# Mutating a minibinder against a thioredoxin-like protein

The target is a thioredoxin-like fold domain-containing protein from Bacillota.

Target sequence: MKHVRMMYLKGCPHCKAAFAMVKQLQEAYPELRDIHIETIEEQEHKELADSLDYWYVPTYFVDGEKLLEGVPSVDQIERVLRAAL

Starting binder sequence: GQEEMKEEAEIFDKILQGEATEEDAKKLAELGLIVKSEEEAKEFIAEMRRIVKEKGQKKAKSIMKAYARMAQQ

Predicted starting complex, target first:
Amino acid sequence: MKHVRMMYLKGCPHCKAAFAMVKQLQEAYPELRDIHIETIEEQEHKELADSLDYWYVPTYFVDGEKLLEGVPSVDQIERVLRAAL
Amino acid sequence: GQEEMKEEAEIFDKILQGEATEEDAKKLAELGLIVKSEEEAKEFIAEMRRIVKEKGQKKAKSIMKAYARMAQQ
């Protein structure tokens, strides 16, 4: 499985929505349950966050490629997860 | 919306690289997310360029991300 990284900000409503969408998709689709998402809070890891190629949260990278940045939809989150299979 | 965020992100990248133009300043002002006039946009760009030169791209990026977070709320 490919490496999935999520950049987020604690308290961000769009990030909260993205977390809920991941949970919903993994509950619905057994093949997605083994995908591990490294979640990084950007204020706790400022040096790393400021070195990465993104401006908005949430942002998902799969093997270092940015696949989603900004307001998430369930379809976009599903594409991110399936890209990691 | 999402399209305005993409346009802003492109302008932010240009600011970091020293490639932002007067047209980019006009566009940043038209988006209205972080600045309200072309004059404010030009001042913002000049300030970020000064920070890039004095403190590095990462510091300027950190500041611009803070503005993006306020606009995203």

All structures and outcomes below are predictions from a model, and none has been checked by experiment.

1. K65I is strongly disfavored by the calculation relative to the starting design, our first parent sequence. On binder helix 4, K65 forms salt bridges with target E42 and D50, hydrogen bonds to Y54 and the A49 backbone, and lies against Y54 and W55. Isoleucine cannot supply those polar interactions, which may be why the mutant has no reliable binding pose.

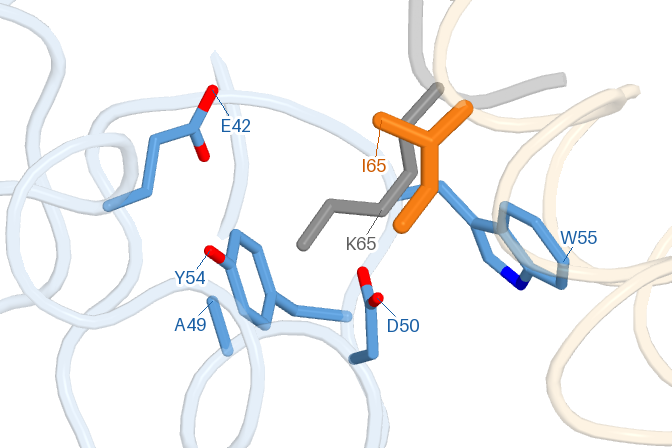
K65I near target E42, A49, D50, Y54 and W55, with the old side chain in gray, the new one in orange and target residues in blue. The close-ups each come from a single predicted structure, whose polar contacts are dashed; some don't hold up in repeat predictions, and the text doesn't count them.

2. D13K is predicted to bind more weakly. On helix 1, it turns a like-charge pairing with target D53 into a salt bridge, but gives up a hydrogen bond to target W55. Binder K65 also loses its links to target E42 and A49, and binder Q2 its link to target E69. Together, these losses apparently outweigh the better charge match.

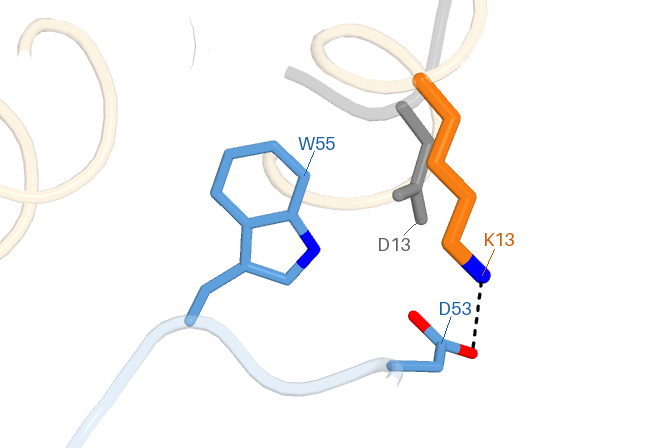
D13K beside target D53 and W55.

3. With K65H, predicted binding is much weaker. Histidine still rests against target Y54 and W55 and bonds to the Y54 backbone, but the salt bridges to E42 and D50 disappear. Packing alone seems insufficient where the target offers acidic partners for a long, positive side chain.

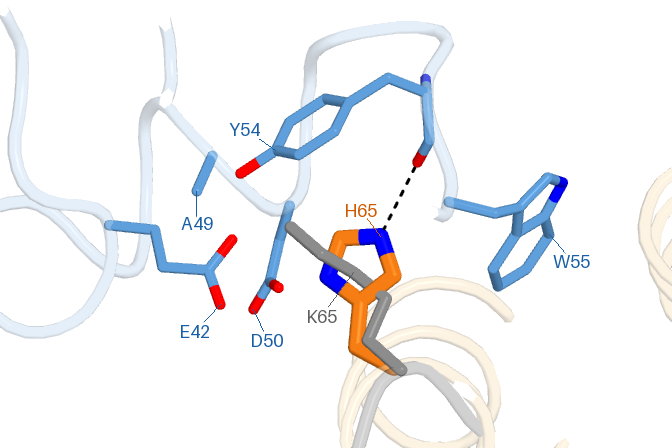
K65H among target E42, A49, D50, Y54 and W55.

4. K58P is predicted to impair binding severely. The helix 4 lysine pairs with target E47 and touches S51, whereas the mutant cannot be placed with confidence. Proline removes the charge and may also distort the helix.

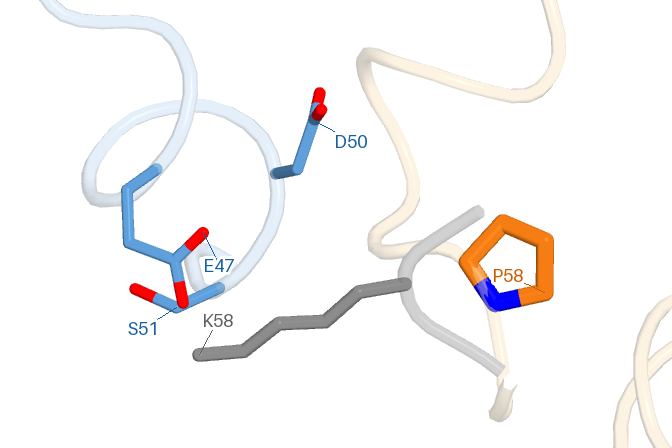
K58P overlaid on the parent's pose, with target E47, D50 and S51.

5. A68L is predicted to bind more tightly. Alanine on helix 4 touches only target Y56, while leucine reaches both W55 and Y56. Covering more of these aromatic rings probably compensates for binder Q72 losing its contacts with target Y56 and V57. This mutant becomes the parent sequence.

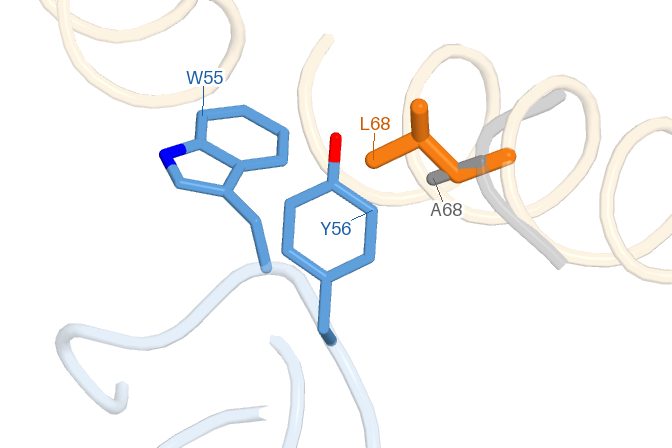
A68L beside target W55 and Y56.

6. Q2E leaves predicted binding about the same and is not kept. The helix 1 glutamine hydrogen bonds to the backbone of target E69, while glutamate finds no lasting contact. That bond therefore seems to contribute little.

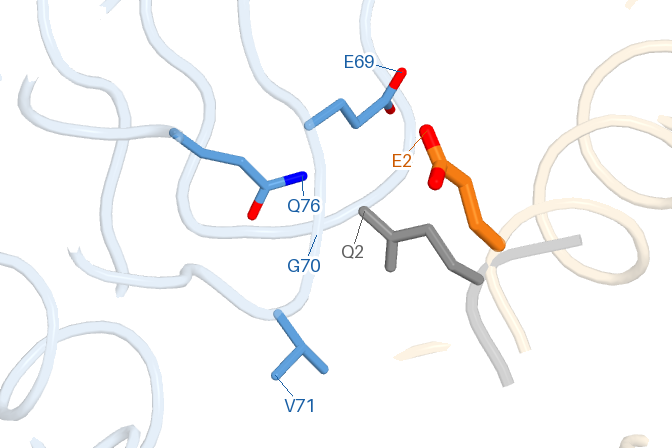
Q2E near target E69, G70, V71 and Q76.

7. M5N+E8L is favored by the calculation. On helix 1, N5 preserves the packing against target Y56 and adds a hydrogen bond to it through the binder backbone. L8 loses glutamate's hydrogen bond to that tyrosine and only grazes it. Binder Q72 regains contact with target Y56, while binder R69 no longer packs against target L9 and V57. Neither mutation can be credited alone, and both join A68L in the parent sequence.

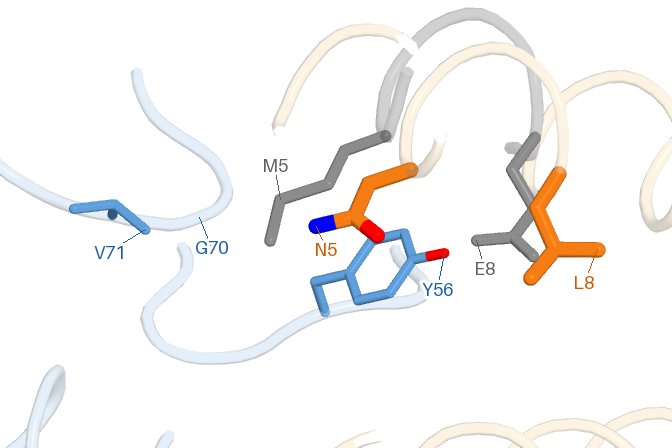
M5N+E8L with target Y56, G70 and V71.

8. K65R is predicted to impair binding. Arginine keeps the salt bridge to target D50 and the aromatic packing, and bonds to the backbone of target A49, L52 and Y54, but misses E42. Nearby, binder K58 loses its salt bridge, and binder K61 trades its bonds to the target backbone for a salt bridge with D53. The bulkier charged group apparently fits this network less well than lysine's amine.

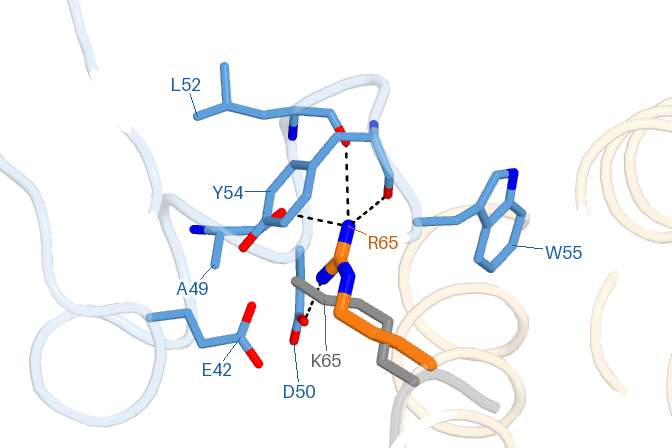
K65R among target E42, A49, D50, L52, Y54 and W55.

9. N5K makes little difference to predicted binding, so N5 stays. Lysine makes the same backbone hydrogen bond and packing contact with target Y56, suggesting that neither depends specifically on asparagine.

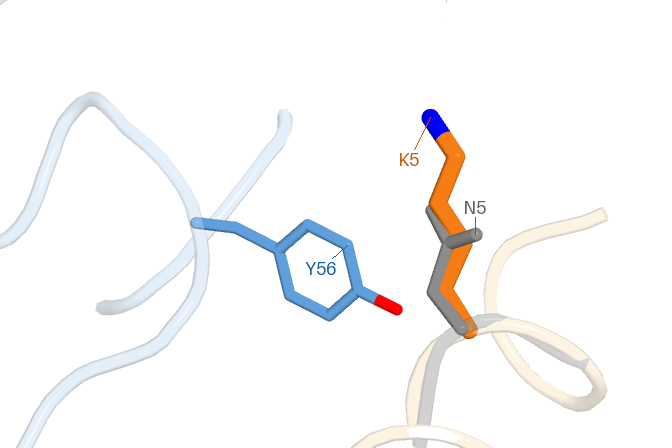
N5K beside target Y56.

10. For K61A+S62T, predicted binding is far weaker. In the parent sequence, binder K61 bonds to the backbone of target L52 and Y54 and leans on W55, while binder S62 bonds to target K46 and D50. No dependable pose emerges for the mutant. Alanine lacks lysine's reach, and threonine's extra methyl may crowd the site, but their effects cannot be separated.

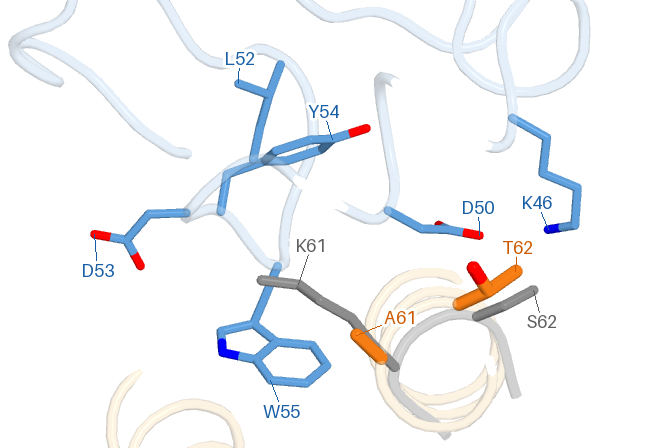
K61A+S62T overlaid on the parent's pose, with target K46, D50, L52, D53, Y54 and W55.

11. The calculation heavily disfavors F12G+K65M and gives it no trustworthy pose. Glycine removes a ring that contacts target W55 and may loosen helix 1. Methionine is nearly as long as lysine but has no charge for target E42 and D50. Either mutation, or both, could be responsible.

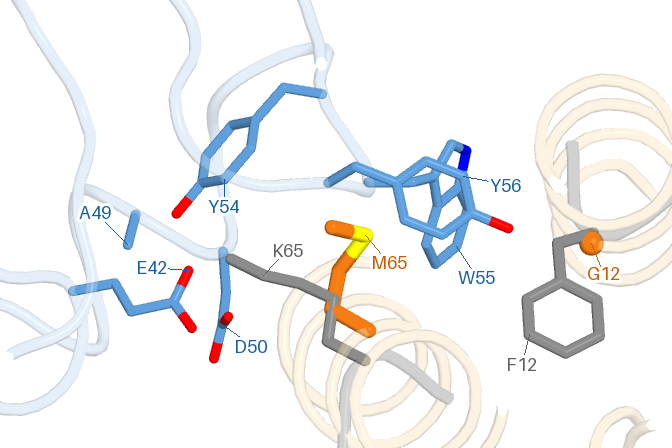
F12G+K65M overlaid on the parent's pose, with target E42, A49, D50, Y54, W55 and Y56.

12. K65R+L68A is predicted to bind more weakly. Arginine again pairs with target D50 but not E42, and alanine gives up leucine's contact with target W55. Binder K61 and S62 also lose hydrogen bonds to target Y54 and D50, respectively. The result agrees with the earlier single mutants at both positions.

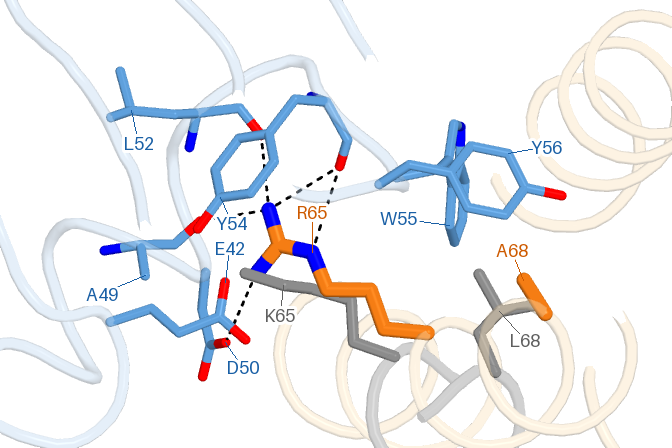
K65R+L68A among target E42, A49, D50, L52, Y54, W55 and Y56.

13. N5D+F12R sharply weakens predicted binding. Aspartate loses hold of target Y56. Arginine still lies against target W55, but binder A9 and D13 no longer contact that ring. Helix 1 may be sitting less snugly, though the cause cannot be assigned to one mutation.

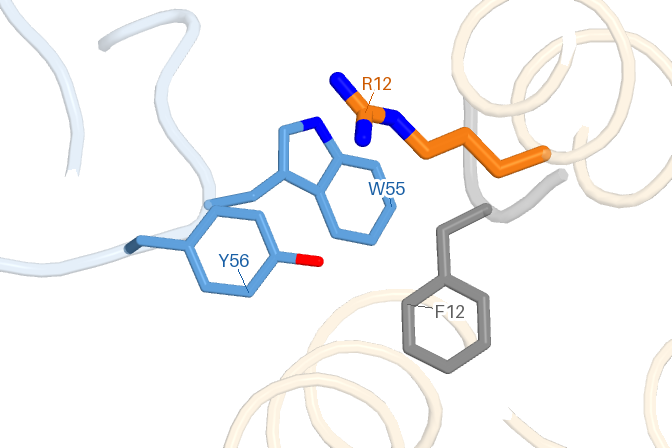
The F12R mutation near target W55 and Y56.

14. N5H+L68F is strongly disfavored by the calculation. Histidine touches target Y56 without the backbone hydrogen bond, and phenylalanine contacts the same target rings as leucine. Binder Q72 gains a bond to the target V57 backbone, but binder K58 and K61 lose their links to target E47 and Y54, respectively. One or both new rings may be too bulky for the parent's arrangement.

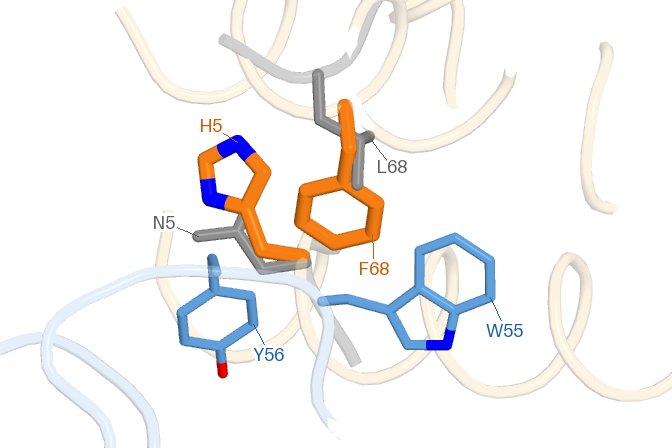
N5H+L68F beside target W55 and Y56.

15. D13F is predicted to bind far more weakly. Phenylalanine removes the like charge near target D53, but it cannot hydrogen bond to target W55 and makes only glancing contact with it. Binder K61 also loses its bond to target Y54. As with D13K, the hydrogen bond to the tryptophan appears to matter more than the repulsion.

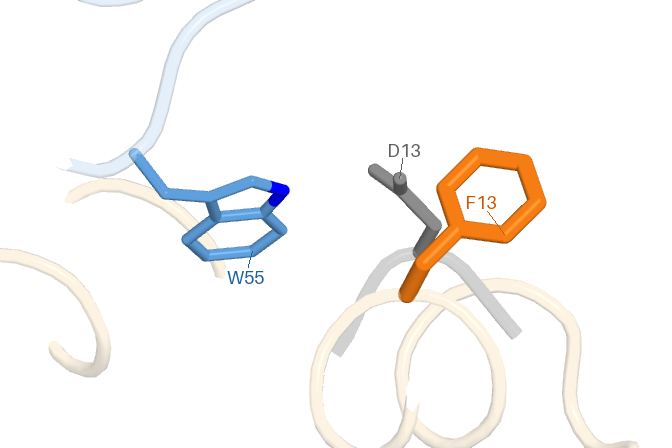
D13F beside target W55.

16. With Q2L+D13W, predicted binding is much weaker. Leucine loses glutamine's contact with target V71, and tryptophan packs against target W55 without aspartate's hydrogen bond. The other position 13 mutants make D13W the likelier cause, although this pair does not isolate it.

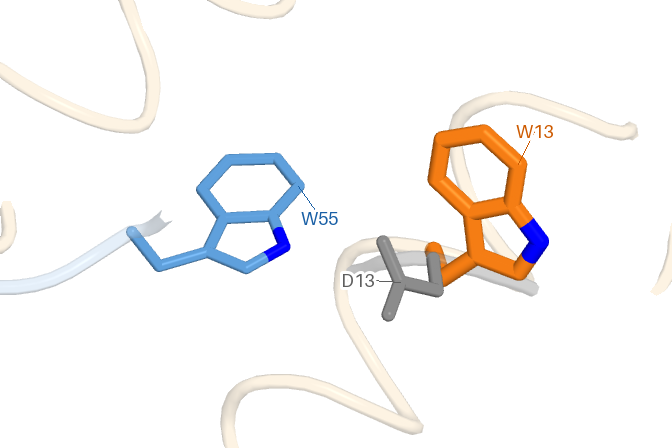
The D13W mutation beside target W55.

17. S62N is predicted to impair binding greatly. Asparagine bonds to and rests against target D50, but loses serine's hydrogen bond to target K46. Serine's small hydroxyl may be better suited to engaging both, although this modest change in contacts does not fully explain so large an effect.

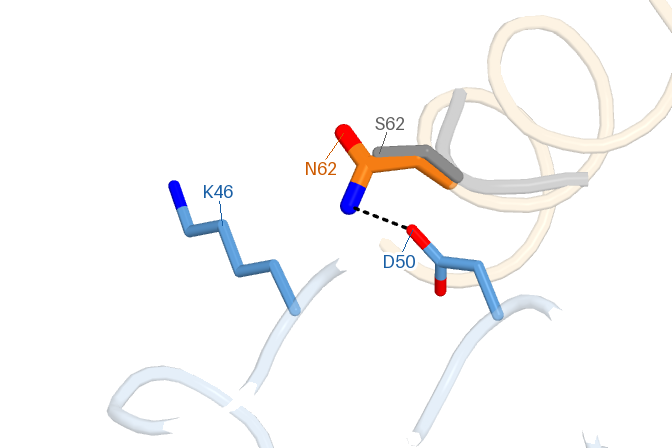
S62N with target K46 and D50.

18. Q2E+E10D is essentially neutral in the calculation and is not carried forward. Binder E2 keeps the contact with target V71 and adds a hydrogen bond to its backbone. Binder position 10 has no persistent target contact with either side chain. Both positions appear peripheral.

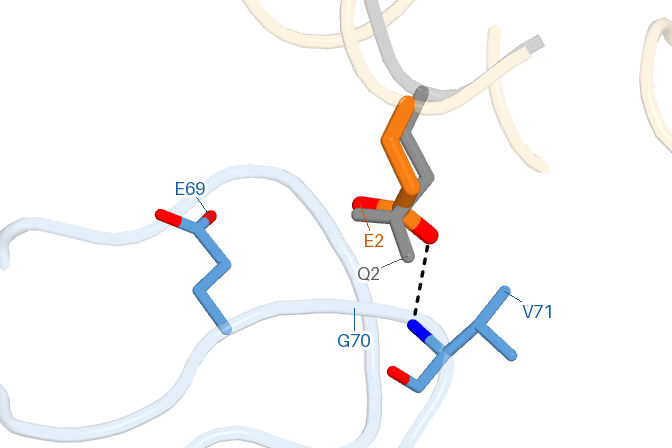
The Q2E mutation near target E69, G70 and V71.

The best design is mutant 7, which carries M5N+E8L+A68L and is predicted to bind much more tightly than the starting design, with a confidently modelled interface.

Final binder sequence: GQEENKELAEIFDKILQGEATEEDAKKLAELGLIVKSEEEAKEFIAEMRRIVKEKGQKKAKSIMKAYLRMAQQ

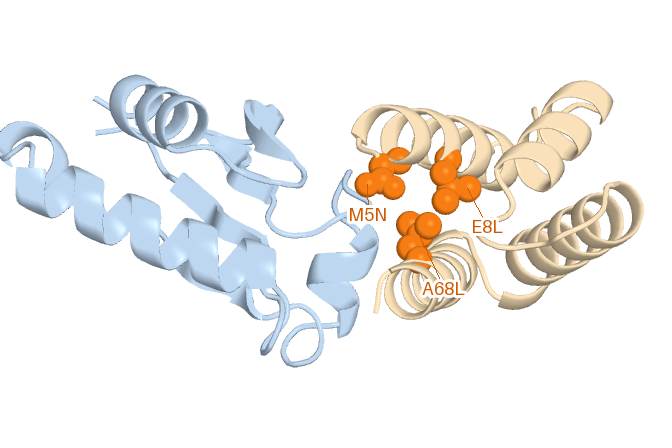
The final complex, with the target in pale blue, the binder in pale orange and side chains that differ from the start as orange spheres.

The predictions favor a binder that surrounds target W55 and Y56. Binder A9, F12, L16 and M64 supply nonpolar surface for the tryptophan, and leucine at position 68 spans both rings where alanine reaches only one. Binder D13 adds a hydrogen bond to the tryptophan and is preferred despite the nearby target D53. At binder position 5, asparagine or lysine maintains packing and a backbone hydrogen bond with target Y56, in designs that also carry L8.

Along helix 4, the predictions favor lysine at 65 for target E42 and D50, lysine at 58 for target E47, and a small serine at 62 for target K46 and D50. Binder K61 and R69 extend this polar network, though neither is mutated alone. The changes to avoid are replacing K65, even with arginine, putting lysine or an aromatic ring at 13, enlarging S62, and placing proline at 58. Replacing F12 or enlarging L68 to phenylalanine also looks unfavorable, but that evidence comes only from double mutants.